Researcher: The target is Sporulation initiation phosphotransferase F, from Verrucomicrobiota.

Target sequence: MPRPLILTIDDSKALRLFIAKALANFQCDTDEASNGFNAFFAIERARPDLILLDVLMPVMEGWETLRRLKAAPELADIPVIMLTSPADRPLIAELLTMGAAGTVMKPFNEAALLEAIKPVLKLKPAKR

Starting minibinder sequence: SAEEEKERLVERFFDLYGRLMDATRRGDGRRARRLKRMLMAAYRRIIAHFEEVIRERRRRLGLPQ

Structure prediction before any mutation:
């Protein structure tokens, strides 16, 4: 199997770097986008096997990004895990109804991130 | 209105994106490259609109530009 590609969509550079460092321990490739529109350019470049999507972003919110992803037949089957904050709690049930594959609450550590990914994407540890 | 203009620009972006996906699926490389350039231009229009709305709001509230 080819290495899975994981796209992180979040306006926080620090969080994207944290996620990339955590995933570097596994046999996968990573890509990034800082807003929902840039995410669509990244997807056109290389279709991901998993999307990690922030809820609160400037320009285009994660809610709208999720809606657009699930409305596009060629993209709707890509699992999307929402990166949520306590302020997003009222939205979680709706995000799952819209087709999000799961959520992980910020702040999270590597273990919490991997537990959120495990149900939707098999990751093999990096070779040593 | 600002909201109507935003909606129009966003609809155009996603219309172009759908056409790009179709051209890519058909292997039409020349059309895909043209659509990608048009999509970039539509994106720049959205960003410009967003920035203009923010500048206008700050002006109305007496905030620094």
């Amino acid at each position: 199997m080819p290495r899975p590609l994981i796209l992180t969509i979040d306006d926080s550079k620090a969080l994207r770097l944290f996620i990339a460092k955590a995933l570097a321990n596994f046999q996968c490739d990573t890509d990034e986008a800082s807003n929902g529109f840039n995410a669509f350019f990244a997807i056109e470049r290389a279709r991901p096997d998993l999307i990690l999507l922030d809820v609160l972003m400037p320009v285009m919110e994660g809610w709208e990004t999720l809606r657009r992803l699930k409305a596009a037949p060629e993209l709707a089957d890509i699992p999307v895990i929402m990166l949520t904050s306590p302020a997003d709690r009222p939205l979680i049930a709706e995000l799952l109804t819209m087709g999000a594959a799961g959520t992980v609450m910020k702040p999270f550590n590597e273990a919490a991130l991997l537990e959120a990914i495990k149900p939707v994407l098999k990751l093999k540890p990096a070779k040593r | 209105s600002a909201e109507e203009e935003k909606e129009r620009l966003v609809e155009r972006f996603f219309d172009l994106y759908g056409r790009l996906m179709d051209a890519t699926r058909r292997g039409d490389g020349r059309r895909a490259r043209r659509l990608k350039r048009m999509l970039m231009a539509a994106y720049r229009r959205i960003i410009a609109h967003f920035e203009e709305v923010i500048r206008e709001r700050r002006r109305r509230l007496g905030l620094p530009q």

Modeller: All structures and effects on binding here are computed, with none measured in the laboratory.

Researcher: What does F14P, in the binder's first helix, do?

Modeller: It is predicted to be very harmful. The binder's Phe14 rests against the target's Phe37, Phe40, Met60 and Arg68, a mostly hydrophobic patch well suited to an aromatic ring. With proline, the model cannot place the binder reliably. Proline removes the aromatic ring and lacks the backbone NH that a helix uses for hydrogen bonding, so both packing and helix may suffer. The starting design stays.

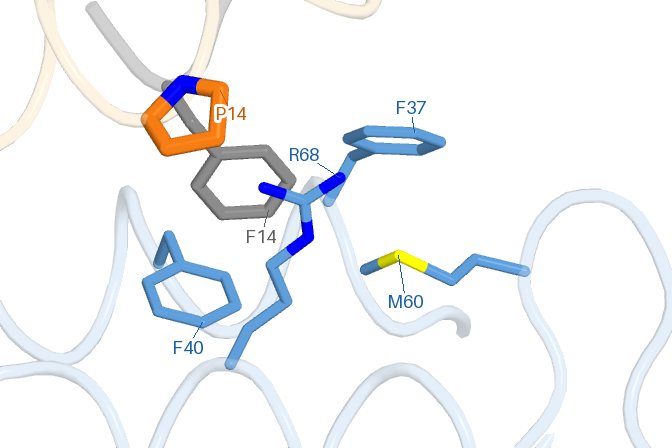
F14P is laid onto the earlier design's pose, with the old side chain gray, the new one orange, and target residues Phe37, Phe40, Met60 and Arg68 blue. Each close-up shows one of several predicted models, with close polar atoms joined by dashes; the discussion ignores those that don't recur across predictions.

Researcher: And F14D at the same position?

Modeller: The modelled interface deteriorates sharply, and the edit is dropped. Aspartate could in principle pair with the target's Arg68, but no dependable bound arrangement emerges. A short, charged side chain is probably costly to bury against two phenylalanines and a methionine.

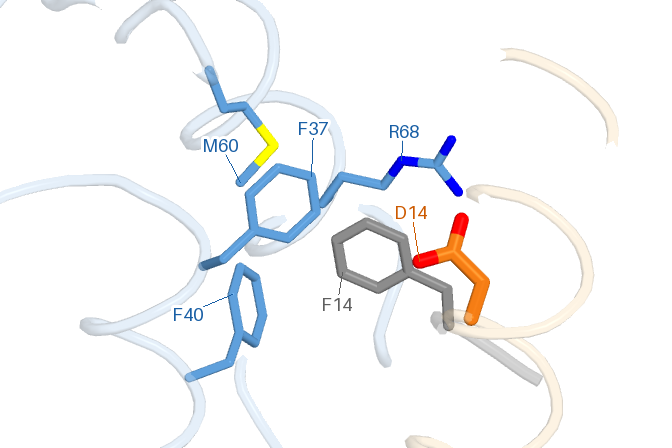
F14D is overlaid on the earlier pose beside target residues Phe37, Phe40, Met60 and Arg68.

Researcher: How does F14S fare?

Modeller: It is a far poorer predicted binder than the start, and its placement on the target is again uncertain. Serine is uncharged and has an ordinary backbone, which suggests that losing the large hydrophobic ring is damaging in itself. Phe14 stays.

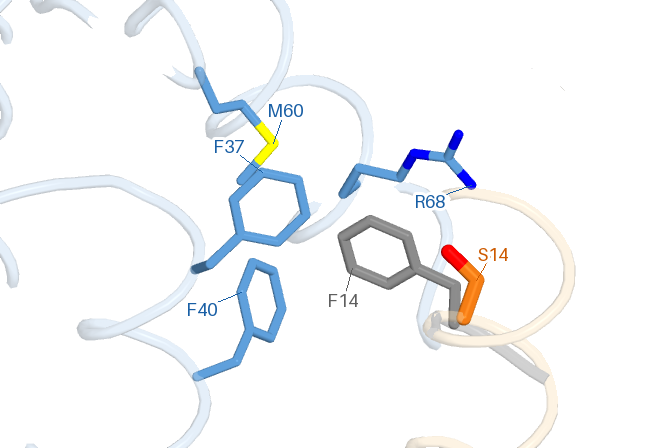
F14S is superimposed on the earlier pose, with the target's Phe37, Phe40, Met60 and Arg68.

Researcher: What about M40I, in the binder's second helix?

Modeller: That edit is predicted to be helpful, and it gives the best design so far. Methionine and isoleucine both lie against the target's Phe41, so the contacts alone don't explain the gain. The less flexible isoleucine may give up less freedom when it settles on the ring.

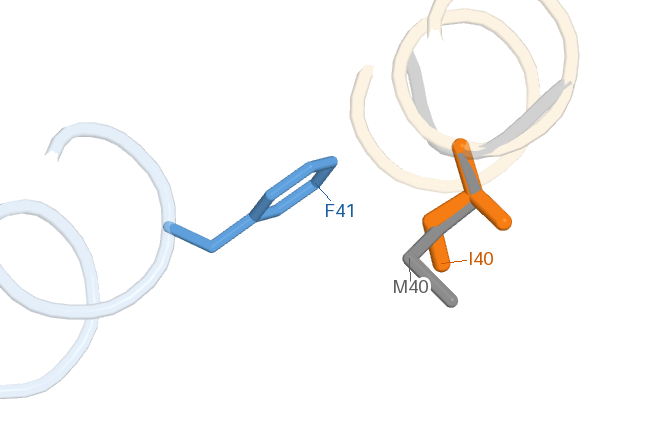
M40I is shown beside the target's Phe41.

Researcher: With Ile40 in place, what comes of T24K in the first helix?

Modeller: The modelled interface improves. The binder's Thr24 has no consistent partner on the target, whereas Lys24 lies along the target's Glu44, forms a salt bridge with it and hydrogen bonds to its backbone. Lysine's length and positive charge plausibly suit this acidic site. Elsewhere, the binder's Met21 gains contact with the same glutamate, and its Lys36 with the target's Phe41. T24K is carried forward with M40I.

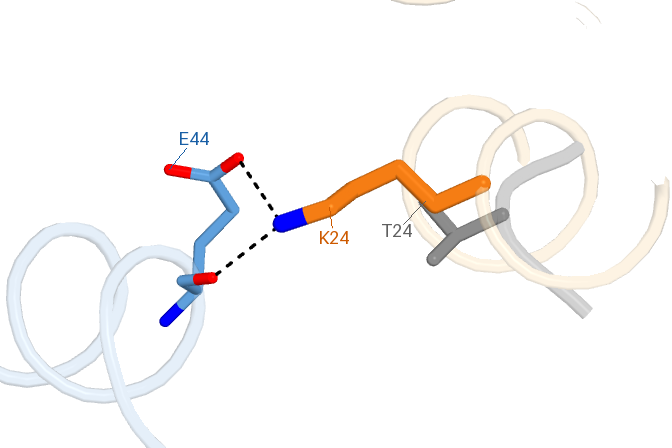
T24K is shown with the target's Glu44.

Researcher: How does Y43L, in the second helix, compare with that design?

Modeller: By the model, it is much less likely to bind. The binder's Tyr43 does two jobs, pressing against the target's Phe37 and Phe41 while hydrogen bonding to Asn35 and Asn38. Leucine still meets both phenylalanines, but its side chain cannot form hydrogen bonds, a likely reason for the decline. The binder's Lys36 also loses touch with the target's Phe41. Tyr43 is kept.

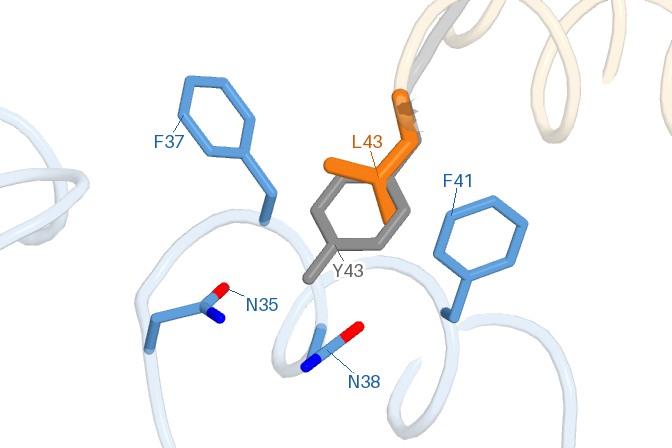
Y43L appears among target residues Asn35, Phe37, Asn38 and Phe41.

Researcher: Further along that helix, what does F50Y do?

Modeller: It is predicted to be harmless, with no clear benefit. Both rings contact the target's Val59, and tyrosine adds a hydrogen bond to that loop residue's backbone. The new bond may only repay the cost of taking the polar groups away from water. The best design so far keeps Phe50.

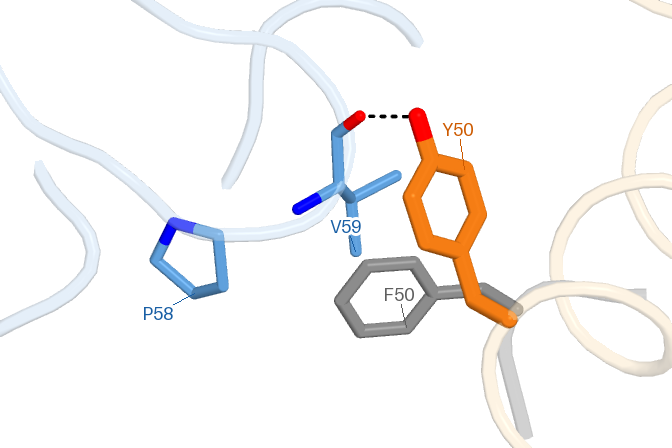
F50Y is drawn next to the target's Pro58 and Val59.

Researcher: What happens with M21Q, in the first helix?

Modeller: The modelled interface deteriorates greatly, so the edit is set aside. The binder's Met21 lies against the target's Glu44, while glutamine only grazes Glu44 and Glu74. The binder's Tyr17 also loses its hydrogen bond to the backbone of the target's Phe40, and Lys24 and Lys36 lose their packing against the target's Glu44 and Phe41, respectively. Methionine's nonpolar chain may help seat this whole region in a way that a polar side chain of similar length cannot.

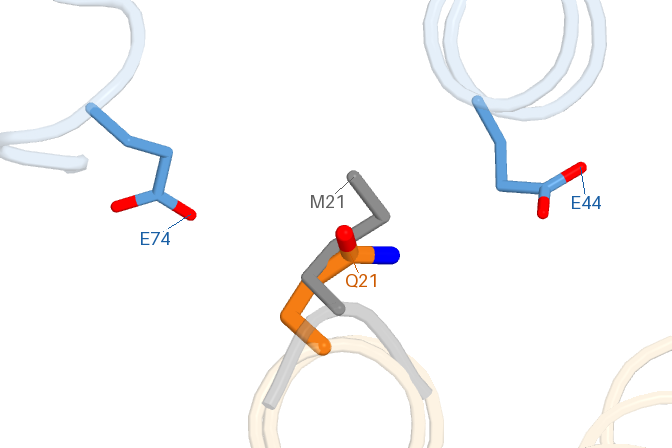
M21Q is shown with target residues Glu44 and Glu74.

Researcher: What about L20A and K24T in the first helix, together with L39A in the second?

Modeller: The combination is a far poorer predicted binder and is not kept. The binder's Leu20 and Leu39 ordinarily cover the target's Glu44 and Phe41, respectively, and Lys24 supplies a salt bridge and hydrogen bond at Glu44. With all three shortened, the model finds no convincing way to dock the binder. K24T undoes a favorable edit and probably contributes, but this trial cannot divide the loss among the three.

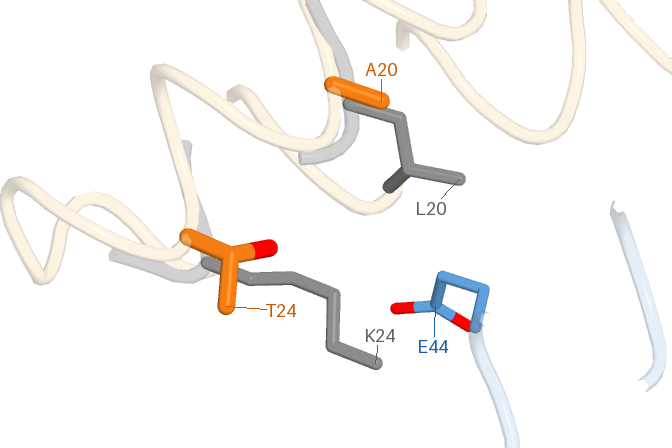
K24T and L20A are shown near the target's Glu44.

Researcher: What is the prediction for F14V?

Modeller: It leaves the binder much less likely to bind, by the model, with no trustworthy position on the target. Valine is hydrophobic, but presumably too short to span the target's Phe37, Phe40, Met60 and Arg68 as the ring does. Being nonpolar does not seem to be enough here, and Phe14 remains.

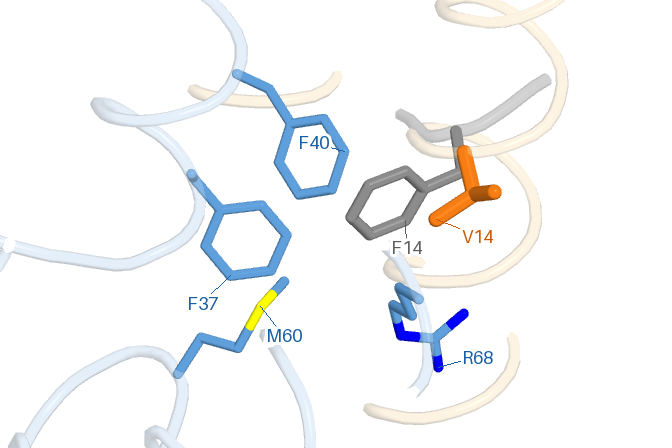
F14V appears with the target's Phe37, Phe40, Met60 and Arg68.

Researcher: And K6R, near the beginning of the first helix?

Modeller: This variant is a better predicted binder. The binder's Lys6 makes no lasting contact with the target, but Arg6 forms a salt bridge with the target's Glu64 and a hydrogen bond to the backbone of Val59. Since the charge is unchanged, the gain likely comes from arginine's reach and its broad guanidinium group, which can serve two partners at once. The best design so far now carries K6R, T24K and M40I.

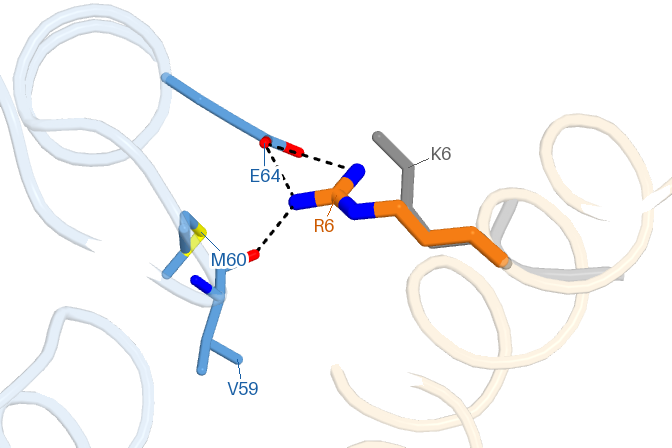
K6R is drawn with target residues Val59, Met60 and Glu64.

Researcher: One helical turn along, what does V10A do?

Modeller: It is predicted to be harmful. Alanine still touches the target's Phe37, as valine does, but offers less hydrophobic surface. The binder's Tyr43 also loses its hydrogen bond to the target's Asn38, so the smaller side chain may let the helices sit a little differently. Val10 is retained.

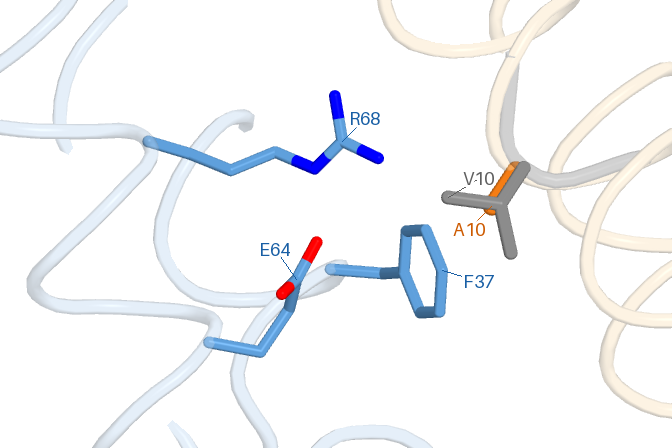
V10A is shown with the target's Phe37, Glu64 and Arg68.

Researcher: How does F14L turn out?

Modeller: The modelled interface deteriorates severely. Leucine keeps contact with the target's Phe40 and Arg68 but loses Phe37 and Met60, and a new salt bridge from the binder's Glu7 to the target's Arg68 does not make up for it. Together with the other replacements here, this suggests that the patch needs the breadth of a flat aromatic ring. The edit is dropped.

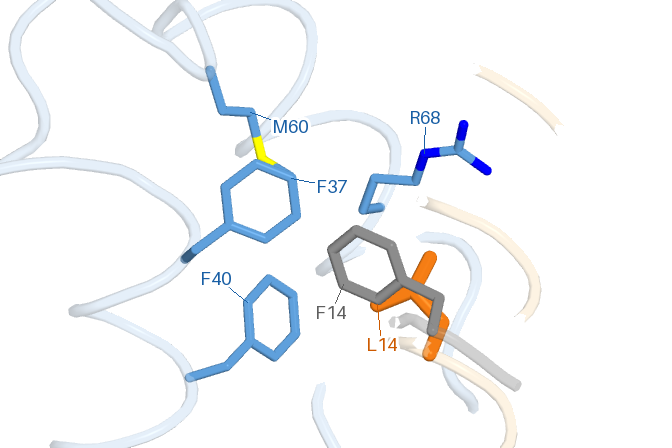
F14L is seen beside target residues Phe37, Phe40, Met60 and Arg68.

Researcher: What does the model make of M21H?

Modeller: It is a poorer predicted binder than the best design so far. Histidine leans on the target's Glu74, whereas methionine lies against Glu44. Like glutamine, it is more polar than methionine and does not reproduce that packing, which points to a preference for a flexible, nonpolar side chain. Met21 stays.

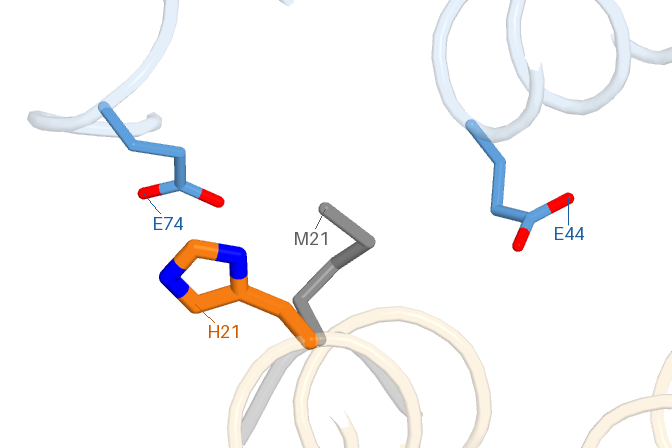
M21H is drawn with the target's Glu44 and Glu74.

Researcher: Back in the second helix, what about Y43S?

Modeller: That edit is predicted to be very harmful and is left out. Serine keeps contact with the target's Phe41, but loses tyrosine's packing against Phe37 and Asn38 and its hydrogen bonds to Asn35 and Asn38. The binder's Lys36 again parts from the target's Phe41. A hydroxyl alone seems insufficient, probably because the ring both fills the space and carries that group out to the asparagines.

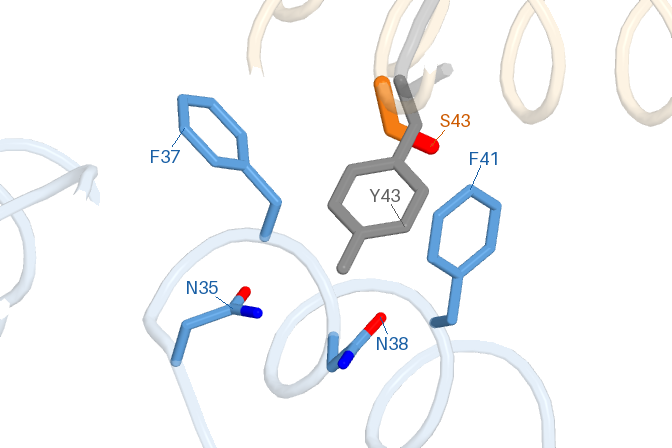
Y43S is shown among target residues Asn35, Phe37, Asn38 and Phe41.

Researcher: And I46L, in the same helix?

Modeller: By the model, it is less likely to bind. Both isomers contact the target's Phe37, so the contacts offer no clear explanation. Their different branching may affect how closely they fit the ring. The binder keeps Ile46.

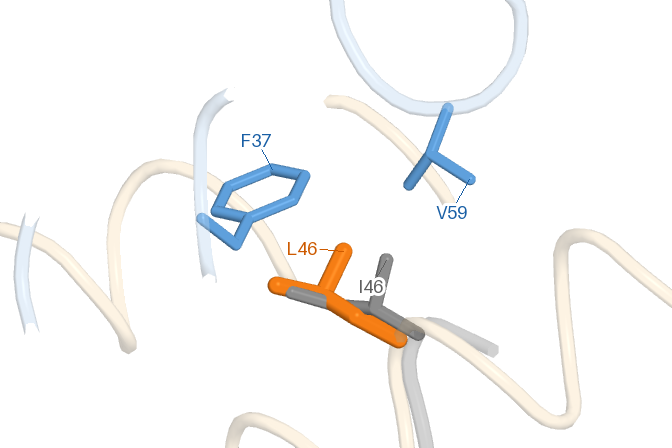
I46L appears beside the target's Phe37 and Val59.

Researcher: What comes of combining Y17F in the first helix, F50H in the second and P64D in the binder's tail?

Modeller: The modelled interface improves, and all three edits are carried forward. The binder's Phe17 gives up tyrosine's hydrogen bond to the backbone of the target's Phe40, but still rests on that residue and also meets Leu75, a nonpolar partner for a nonpolar ring. His50 keeps contact with the target's Val59, while losing the one Phe50 makes with Pro58 in the preceding design. Neither Pro64 nor Asp64 engages the target consistently. The added hydrophobic contact is one possible explanation, but no edit is tested alone, so none can take the credit.

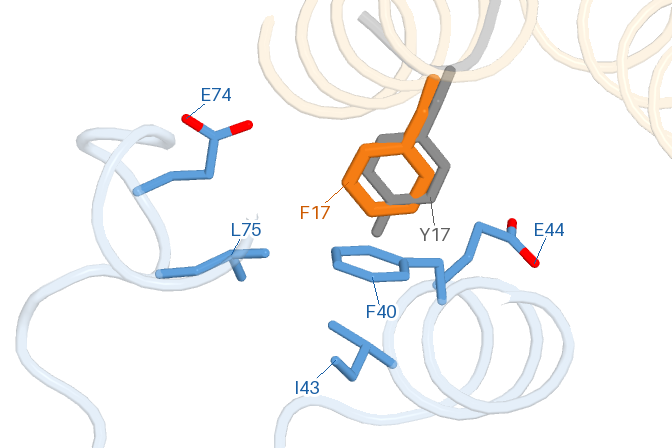
Y17F is shown with target residues Phe40, Ile43, Glu44, Glu74 and Leu75.

Researcher: Which design is best overall?

Modeller: The one carrying K6R, Y17F, T24K, M40I, F50H and P64D. It is a far better predicted binder than the start, and the model is confident in its interface.

Final sequence: SAEEERERLVERFFDLFGRLMDAKRRGDGRRARRLKRMLIAAYRRIIAHHEEVIRERRRRLGLDQ

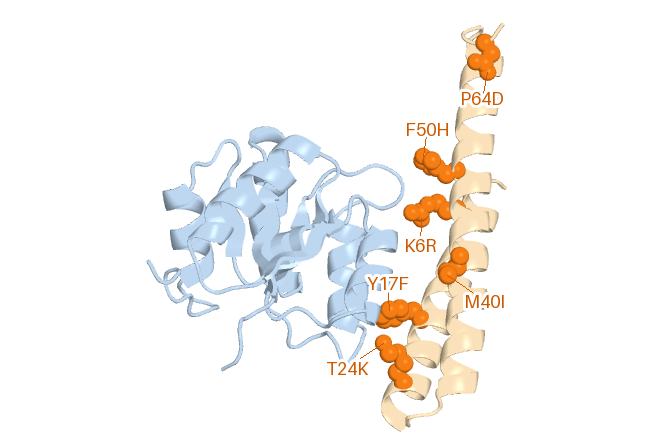
The whole final complex is shown with the target pale blue, the binder pale orange and the side chains that differ from the start as orange spheres.

Researcher: What does this target want from a binder?

Modeller: The predictions favor close hydrophobic cover over the target's Phe37, Phe40 and Phe41, built around two aromatic binder residues. Phe14 spans the patch that extends to the target's Met60 and Arg68, while Tyr43 combines ring packing with hydrogen bonds to the target's Asn35 and Asn38. Around them, the binder's Val10, Ile40 and Ile46 are each preferred to the one alternative tried. Its Phe13, Phe17 and Leu39 add to that cover, and Ile47 and His50 meet the target's Val59, though their separate contributions are not established.

At the edges, the predictions favor long, positively charged side chains that reach acidic partners: the binder's Arg6 for the target's Glu64, and Lys24 for the target's Glu44, with the binder's nonpolar Met21 alongside. They argue against smaller or nonaromatic residues at binder positions 14 and 43, polar replacements for Met21, and shortening Leu20, Lys24 and Leu39 together. An extra hydrogen bond or salt bridge does not guarantee better predicted binding, especially when hydrophobic packing is lost in exchange.